The target is replication factor A protein 3 from Lipomycetaceae, and the binder is a nanobody, numbered sequentially along its chain.

Target sequence: MNADGICPRVNAQYLKPYTESVVRLIGRVTQVNGDTAILDAAGSVTVHSTRDLVFTEGQIFEITGRVNADLSVKALDGINHGSDGNMDNVNKMVELVQRHKAFYYNI

Starting nanobody: QVQLQESGGGLVQPGGSLRLSCAASGSTFPPDPAGWYRQAPGKQRELVAAIKSDGSTYYADSVKGRFTISRDNAKNTVYLQMNSLKPEDTAVYYCTADYLRLLEDYWGQGTQVTVSS

The two are predicted to dock like this:
Amino acid sequence: MNADGICPRVNAQYLKPYTESVVRLIGRVTQVNGDTAILDAAGSVTVHSTRDLVFTEGQIFEITGRVNADLSVKALDGINHGSDGNMDNVNKMVELVQRHKAFYYNI
Amino acid sequence: QVQLQESGGGLVQPGGSLRLSCAASGSTFPPDPAGWYRQAPGKQRELVAAIKSDGSTYYADSVKGRFTISRDNAKNTVYLQMNSLKPEDTAVYYCTADYLRLLEDYWGQGTQVTVSS
Repeated sequence: MNADGICPRVNAQYLKPYTESVVRLIGRVTQVNGDTAILDAAGSVTVHSTRDLVFTEGQIFEITGRVNADLSVKALDGINHGSDGNMDNVNKMVELVQRHKAFYYNI
Repeated sequence: QVQLQESGGGLVQPGGSLRLSCAASGSTFPPDPAGWYRQAPGKQRELVAAIKSDGSTYYADSVKGRFTISRDNAKNTVYLQMNSLKPEDTAVYYCTADYLRLLEDYWGQGTQVTVSS
């Protein structure tokens, strides 16, 4: 989360600058292993669930979470968007806002 | 859940004007900046203009002085006033805060702006 309380939108390619920060991540679940899931978001992202968040393989989730030092994400909240979304458009939007992050996120 | 609706496109002659709208319904406008990007056939998507909740703005160099973005928080609406339109402005225009609708297959509609003699 930046100084204005805005959660930057990220994917696998934009995690490292945001370690220890709260971010917003959208990805498709490719694997579920207990309390951990792998999401495809222009690359693989390991997400550790909360007790109330249940991942389903094939579904697109929007995660608000903290980026760990190992570039996994600890989910604080999540929204299941179903299976039929267009991840290419999501990843293009992440690229757009990250290319203009000084304006979008004051960094 | 917030729903966004784009409107205001059309066919105009060079030098003409159009006003695009992106209206939020349901609840308050998201805290993320709102704005417009465009895509012409065979070109990459371009961020045209964006506006934050504090009123600060961004404009692409190609539209500075001709386009004005504004925000009406009481109506949860973002506007793009496009003046002195050129054929190079021909594109599909998309509201940037509409990406959640893209997950629900709303992407690809946008609003067409065609500037032609």

All structures and effects on binding described here are computational predictions, not measurements.

## Candidate 1: position 30

P30->I is predicted to leave binding essentially unchanged. Neither proline nor isoleucine makes steady contact with the target from this spot in CDR1, so the starting design remains the incumbent.

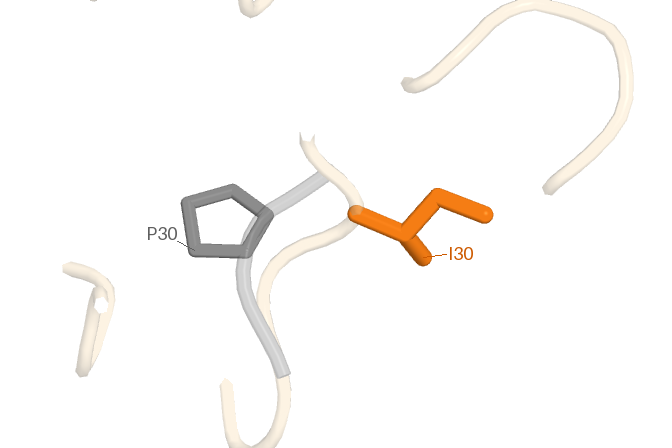
P30->I with the old binder laid onto the new pose, the old side chain gray and the new one orange; target residues, blue in close-ups, are too distant to be drawn here. Throughout, dashed lines are the polar contacts of just the one model drawn; the text counts only contacts that most of the models share.

## Candidate 2: positions 58 and 104

Y58->K + E104->R is predicted to weaken binding sharply. The binder's Y58, in CDR2, rests against target H100 and F103, while its E104, in CDR3, has no steady partner. Trading an aromatic ring for a charge may spoil that contact, but the variant cannot be placed reliably and the swaps cannot be separated.

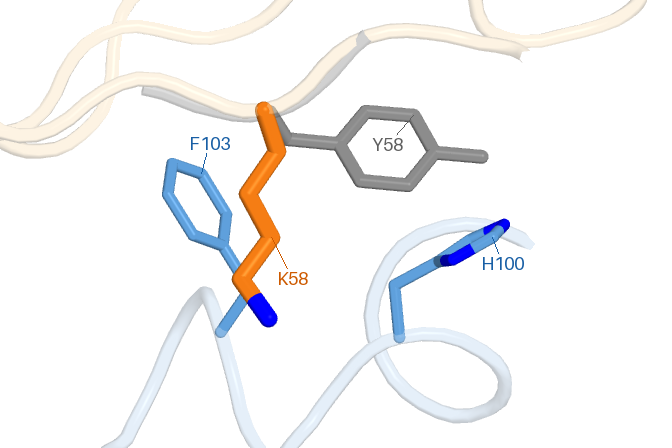
Y58->K laid onto the earlier pose, beside target H100 and F103.

## Candidate 3: position 32

With D32->N, predicted binding stays about level. The CDR1 aspartate has no steady contact, and the neutral asparagine only grazes target I6. The incumbent stays.

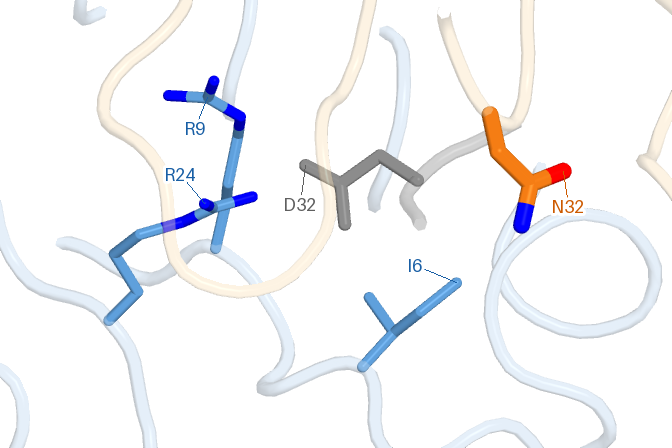
D32->N with target I6, R9 and R24.

## Candidate 4: positions 58 and 100

Y58->L + L100->W is predicted to strengthen binding. The binder's L58 keeps the tyrosine's contacts with target H100 and F103 and also reaches target Y104. In CDR3, the old leucine brushes target E62 and H81, whereas the tryptophan finds no steady partner.

The nanobody shifts, bringing its L102 against target M93 and moving its R45 away from the like charge of target K92, though framework contacts with target L96 and H100 are lost. The gain could come from this repositioning as much as from either side chain. Both swaps carry forward in the new incumbent.

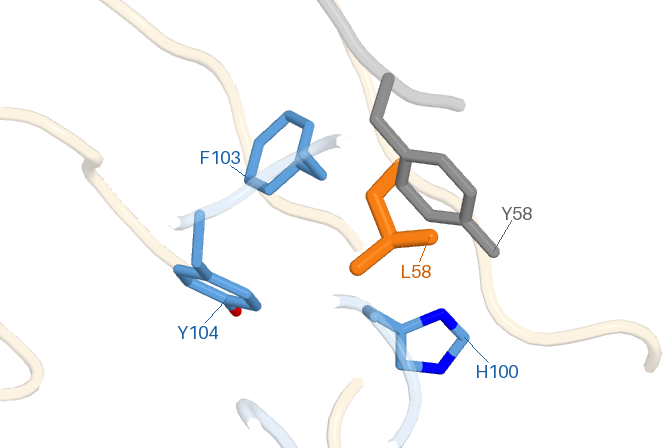
Y58->L with target H100, F103 and Y104.

## Candidate 5: positions 33, 56 and 98

P33->L + S56->I + D98->L is predicted to strengthen binding greatly. In CDR1, L33 takes over the proline's contacts with target F103 and Y104. In CDR2, I56 lies against target F103, which the serine only skims. In CDR3, an aspartate without a steady partner gives way to a leucine touching target M93.

The binder moves again: its K52 gains a hydrogen bond to the backbone of target Y104, its W100 meets target I26, and its L58 retains only target F103. Better coverage of a hydrophobic surface is the likely benefit, though no single swap can take the credit. All three enter the incumbent.

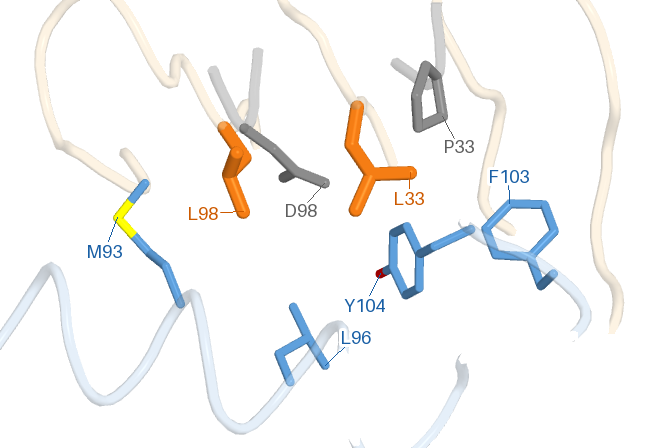
P33->L and D98->L with target M93, L96, F103 and Y104.

## Candidate 6: position 98

L98->G is predicted to weaken binding severely. Glycine removes the side chain that covers target M93 and makes the start of CDR3 more flexible. Either effect might explain why no dependable binding mode emerges. The incumbent keeps its leucine.

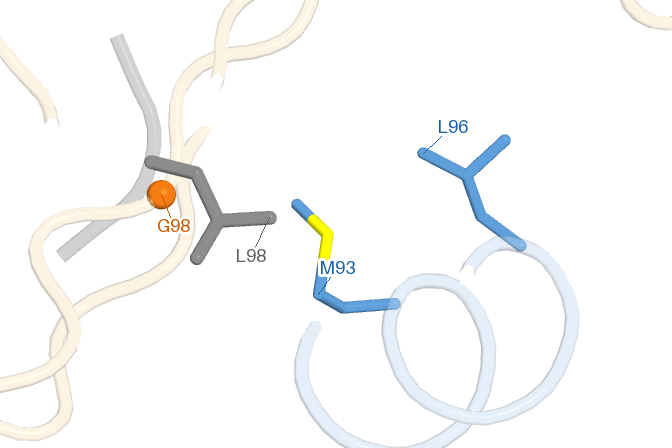
L98->G with target M93 and L96.

## Candidate 7: positions 58, 98 and 100

For L58->I + L98->Y + W100->Y, the prediction is much weaker binding. In the incumbent, L58 touches target F103, L98 touches target M93, and W100 spreads across target R9, I26, M93, V94 and V97. Tyrosine may be too bulky at 98 or too small at 100, but without a trustworthy model of the complex these remain guesses.

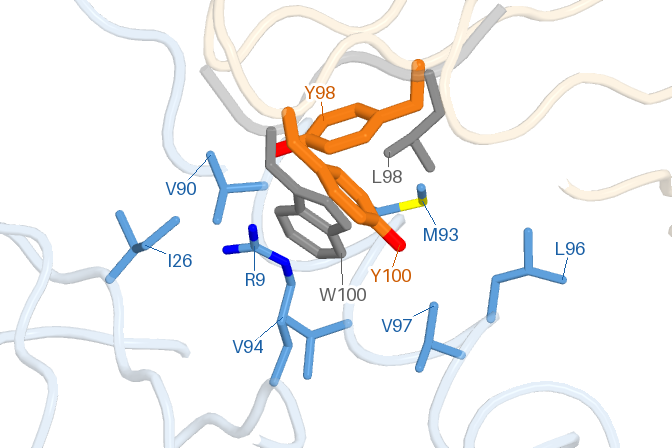
W100->Y and L98->Y with target R9, I26, V90, M93, V94, L96 and V97.

## Candidate 8: position 57

T57->I makes no appreciable difference to predicted binding. Threonine and isoleucine both merely brush target F103, so this CDR2 position seems too peripheral to benefit from added hydrophobicity. The swap is not kept.

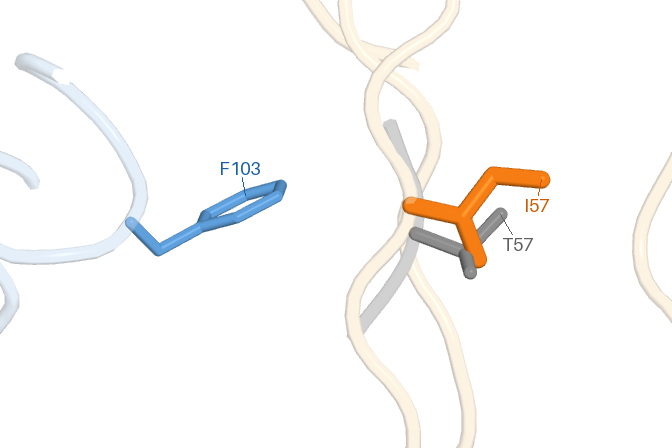
T57->I beside target F103.

## Candidate 9: positions 33 and 56

L33->R + I56->L is predicted to weaken binding drastically. Both original side chains lean on target F103, and L33 also meets target Y104. A charge among those rings is the more obvious suspect, but the variant has no reliable placement and the change in branching at 56 could also matter.

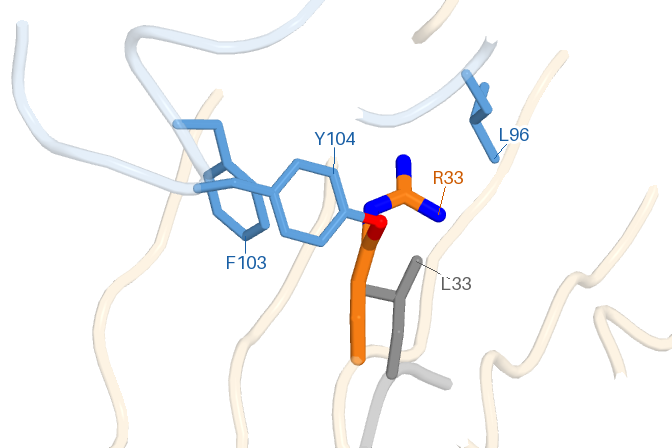
L33->R with target L96, F103 and Y104.

## Candidate 10: positions 58, 100 and 104

L58->K + W100->L + E104->R is predicted to weaken binding. The binder shifts, and its K58 keeps contact with target F103 while hydrogen bonding to target N106 and the backbone of target A102, so lysine can be accommodated here.

The losses lie elsewhere. Leucine at 100 retains only target M93 from the tryptophan's broad footprint, and arginine at 104 grazes target L96 in place of the glutamate's hydrogen bond to target N89. The binder's K52 also lets go of the target backbone. These losses apparently outweigh the new bonds, and the incumbent stands.

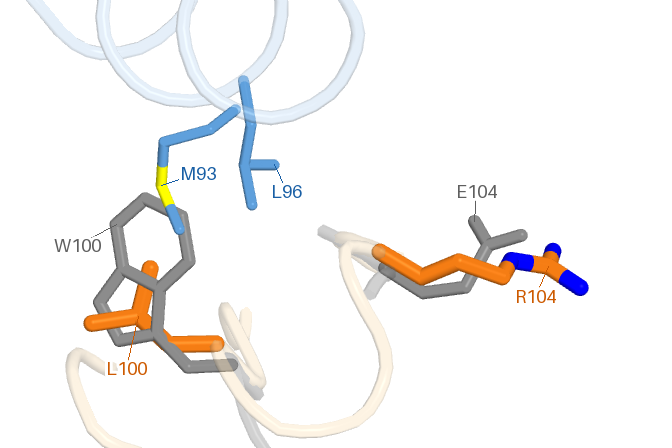
W100->L and E104->R with target M93 and L96, the old binder laid onto the new pose.

## Candidate 11: positions 54, 103 and 104

Weaker binding is predicted for D54->L + L103->Y + E104->H. The incumbent's L103, in CDR3, nestles against I60, H81 and V90 of the target. The variant docks differently, with its tyrosine against target N89 and K92, perhaps because the ring fits the leucine's site poorly. Histidine at 104 loses the hydrogen bond to target N89, and leucine at 54 loses the aspartate's light touch on target N106. None of the swaps is retained.

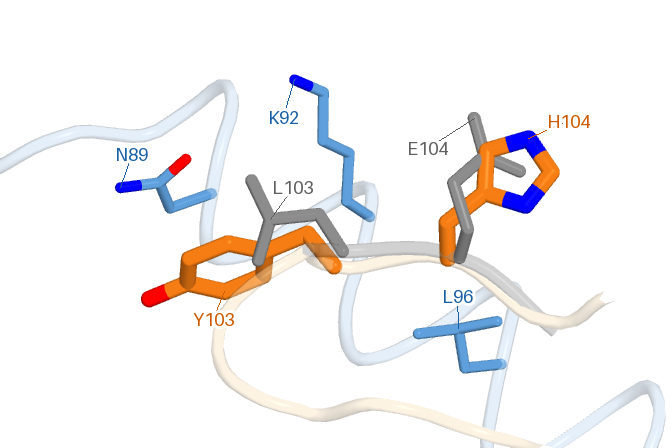
L103->Y and E104->H with target N89, K92 and L96, the old binder laid onto the new pose.

## Candidate 12: position 50

A50->F is predicted to strengthen binding by a wide margin. The CDR2 alanine reaches only target F103, while phenylalanine also meets target L96 and H100, probably filling space left open along the target's helical surface. Elsewhere, the binder's D54 gains a hydrogen bond to target N106, and its W100 gains one to target Y104. The improvement belongs to this lone swap, and the candidate becomes the incumbent.

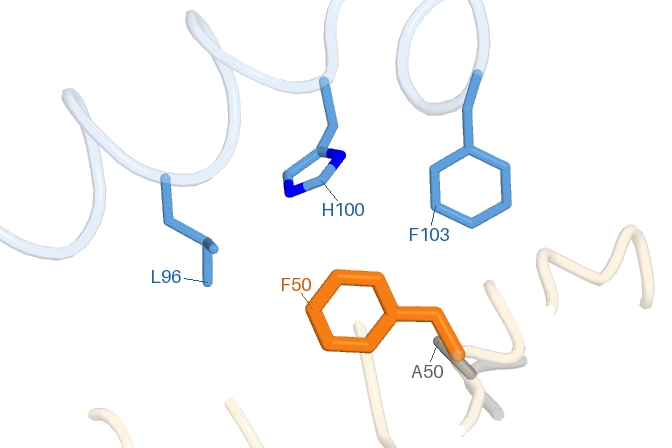
A50->F with target L96, H100 and F103.

## Candidate 13: positions 33, 52 and 58

L33->R + K52->Q + L58->R brings a steep drop in predicted binding. All three original residues contact target F103, and K52 also hydrogen bonds to target N106 and the backbone of target F103 and Y104.

The variant settles in another orientation, with both arginines forming salt bridges to target D77 and the glutamine contacting target G78 and I79. These new interactions seem a poor exchange for the grip on the aromatic patch.

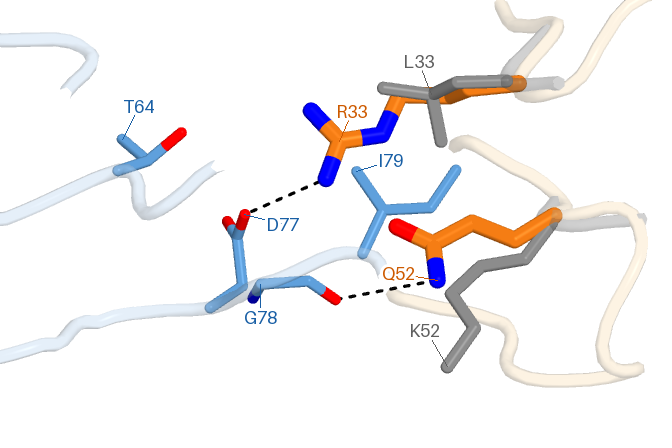
K52->Q and L33->R with target T64, D77, G78 and I79, the old binder laid onto the new pose.

## Candidate 14: positions 98 and 104

L98->M + E104->P is predicted to weaken binding considerably. Methionine keeps target M93 and extends to target R9 and Y104, while proline gives up the hydrogen bond to target N89 and may distort CDR3. As the binder shifts, its W100 loses target R9 and its F50 loses target H100. The methionine's extra reach may come at its neighbors' expense, though the proline could equally be responsible.

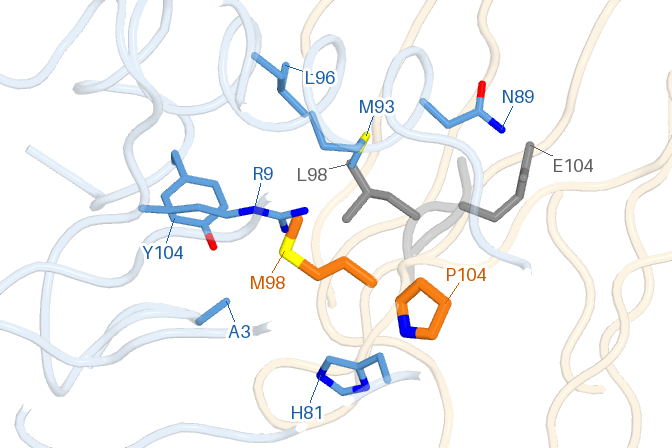
L98->M and E104->P with nearby target residues, including R9, N89, M93 and Y104.

## Candidate 15: positions 50, 57 and 104

Binding is predicted to be far weaker with F50->L + T57->R + E104->D. Arginine at 57 skims target F103 as threonine does, and aspartate at 104 preserves the hydrogen bond to target N89. The visible loss is at 50, where leucine, like the earlier alanine, touches target F103 but misses target L96 and H100. That points to the missing ring, although the swap is not isolated.

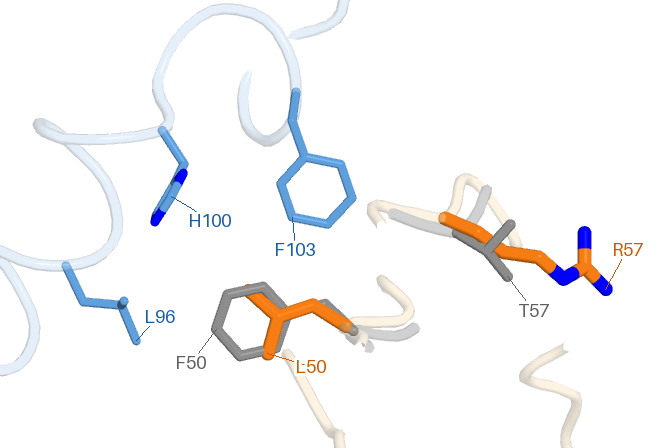
F50->L and T57->R with target L96, H100 and F103.

## Candidate 16: position 33

L33->W is predicted to weaken binding markedly. Tryptophan keeps target F103 and Y104 and adds target L96, V97 and H100, but the binder's F50 loses its own hold on target L96 and H100. The two large rings appear to compete for the same surface, so leucine stays in the incumbent.

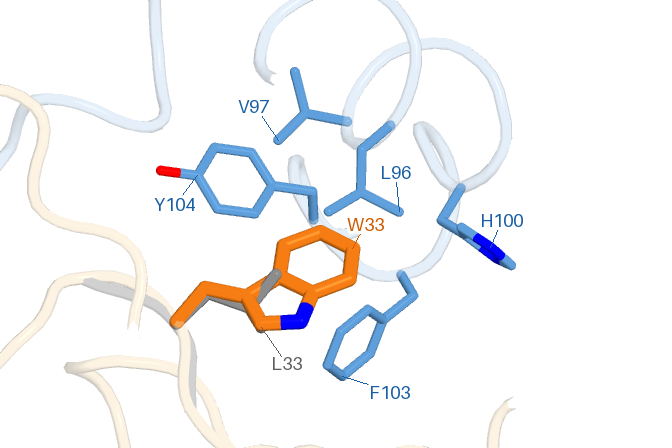
L33->W with target L96, V97, H100, F103 and Y104.

## Candidate 17: positions 54, 58 and 98

D54->L + L58->V + L98->E comes out much weaker in predicted binding. The swaps remove the group that hydrogen bonds to target N106, shorten a side chain lying on target F103, and put a charge where leucine meets target M93. Any of these could hurt, and the modelled complex is too uncertain to tell them apart.

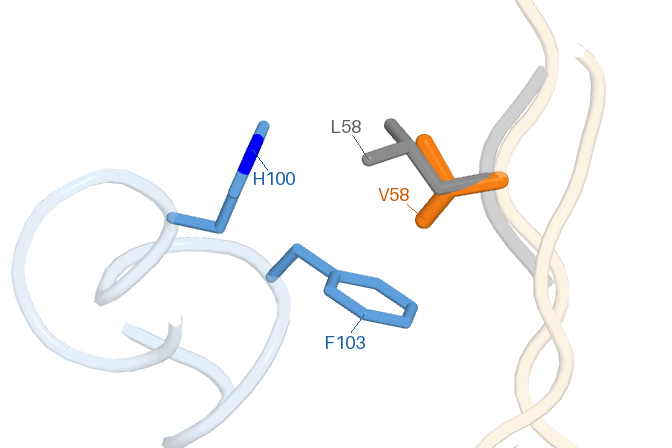
L58->V laid onto the earlier pose, beside target H100 and F103.

## Candidate 18: position 98

L98->A is predicted to weaken binding heavily. As with glycine, no convincing complex forms. Alanine does not add glycine's flexibility, so losing the leucine's bulk against target M93 is the likelier shared cause. Earlier designs dock with aspartate here, which suggests that this dependence comes with the later arrangement of the interface.

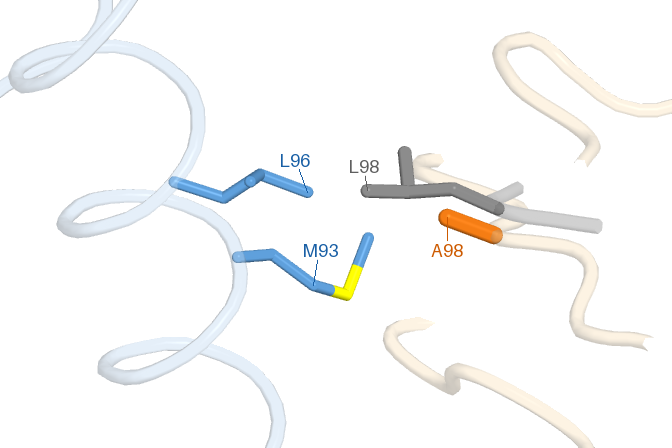
L98->A with target M93 and L96.

## What the target wants

The best design overall is candidate 12, carrying P33->L + A50->F + S56->I + Y58->L + D98->L + L100->W. It has a confidently modelled interface and is predicted to bind far more strongly than the starting nanobody.

Final nanobody: QVQLQESGGGLVQPGGSLRLSCAASGSTFPPDLAGWYRQAPGKQRELVAFIKSDGITLYADSVKGRFTISRDNAKNTVYLQMNSLKPEDTAVYYCTALYWRLLEDYWGQGTQVTVSS

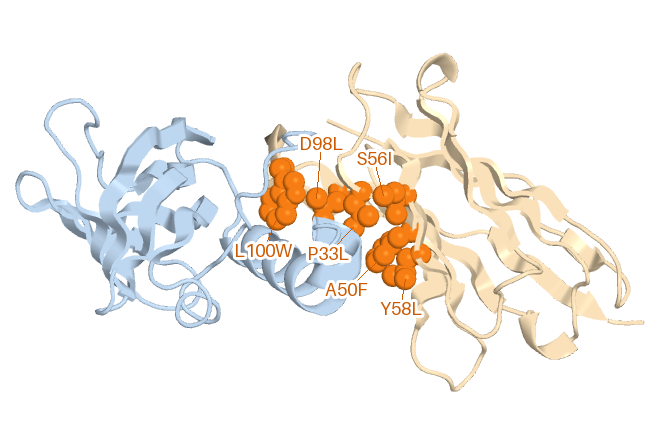
The final complex, with the target pale blue, the binder pale orange and the side chains that differ from the start as orange spheres.

The predictions favor a closely fitted hydrophobic cover over the target's helical surface from V90 to Y104. Around target F103, that means medium aliphatic side chains at binder positions 33, 56 and 58, and phenylalanine at 50 to reach target L96 and H100. In CDR3, they favor leucine at 98 against target M93, a broad tryptophan at 100, and leucine at 103 against target I26, I60, H81 and V90. The support for F50 and L98 is the most direct, since single swaps test both.

Polar contacts complete the modelled interface. The binder's K52 hydrogen bonds to the backbone of target F103 and Y104, its K52 and D54 engage target N106, and an acidic residue at binder position 104 meets target N89. These look worth preserving, though they are only ever changed alongside other swaps.

The predictions argue against shrinking binder positions 50 or 98, crowding F50 with tryptophan at 33, and, less certainly, putting arginine at 33. The swaps tried singly at peripheral positions 30, 32 and 57 offer nothing. Extra contacts seem to help only when neighboring side chains can keep theirs.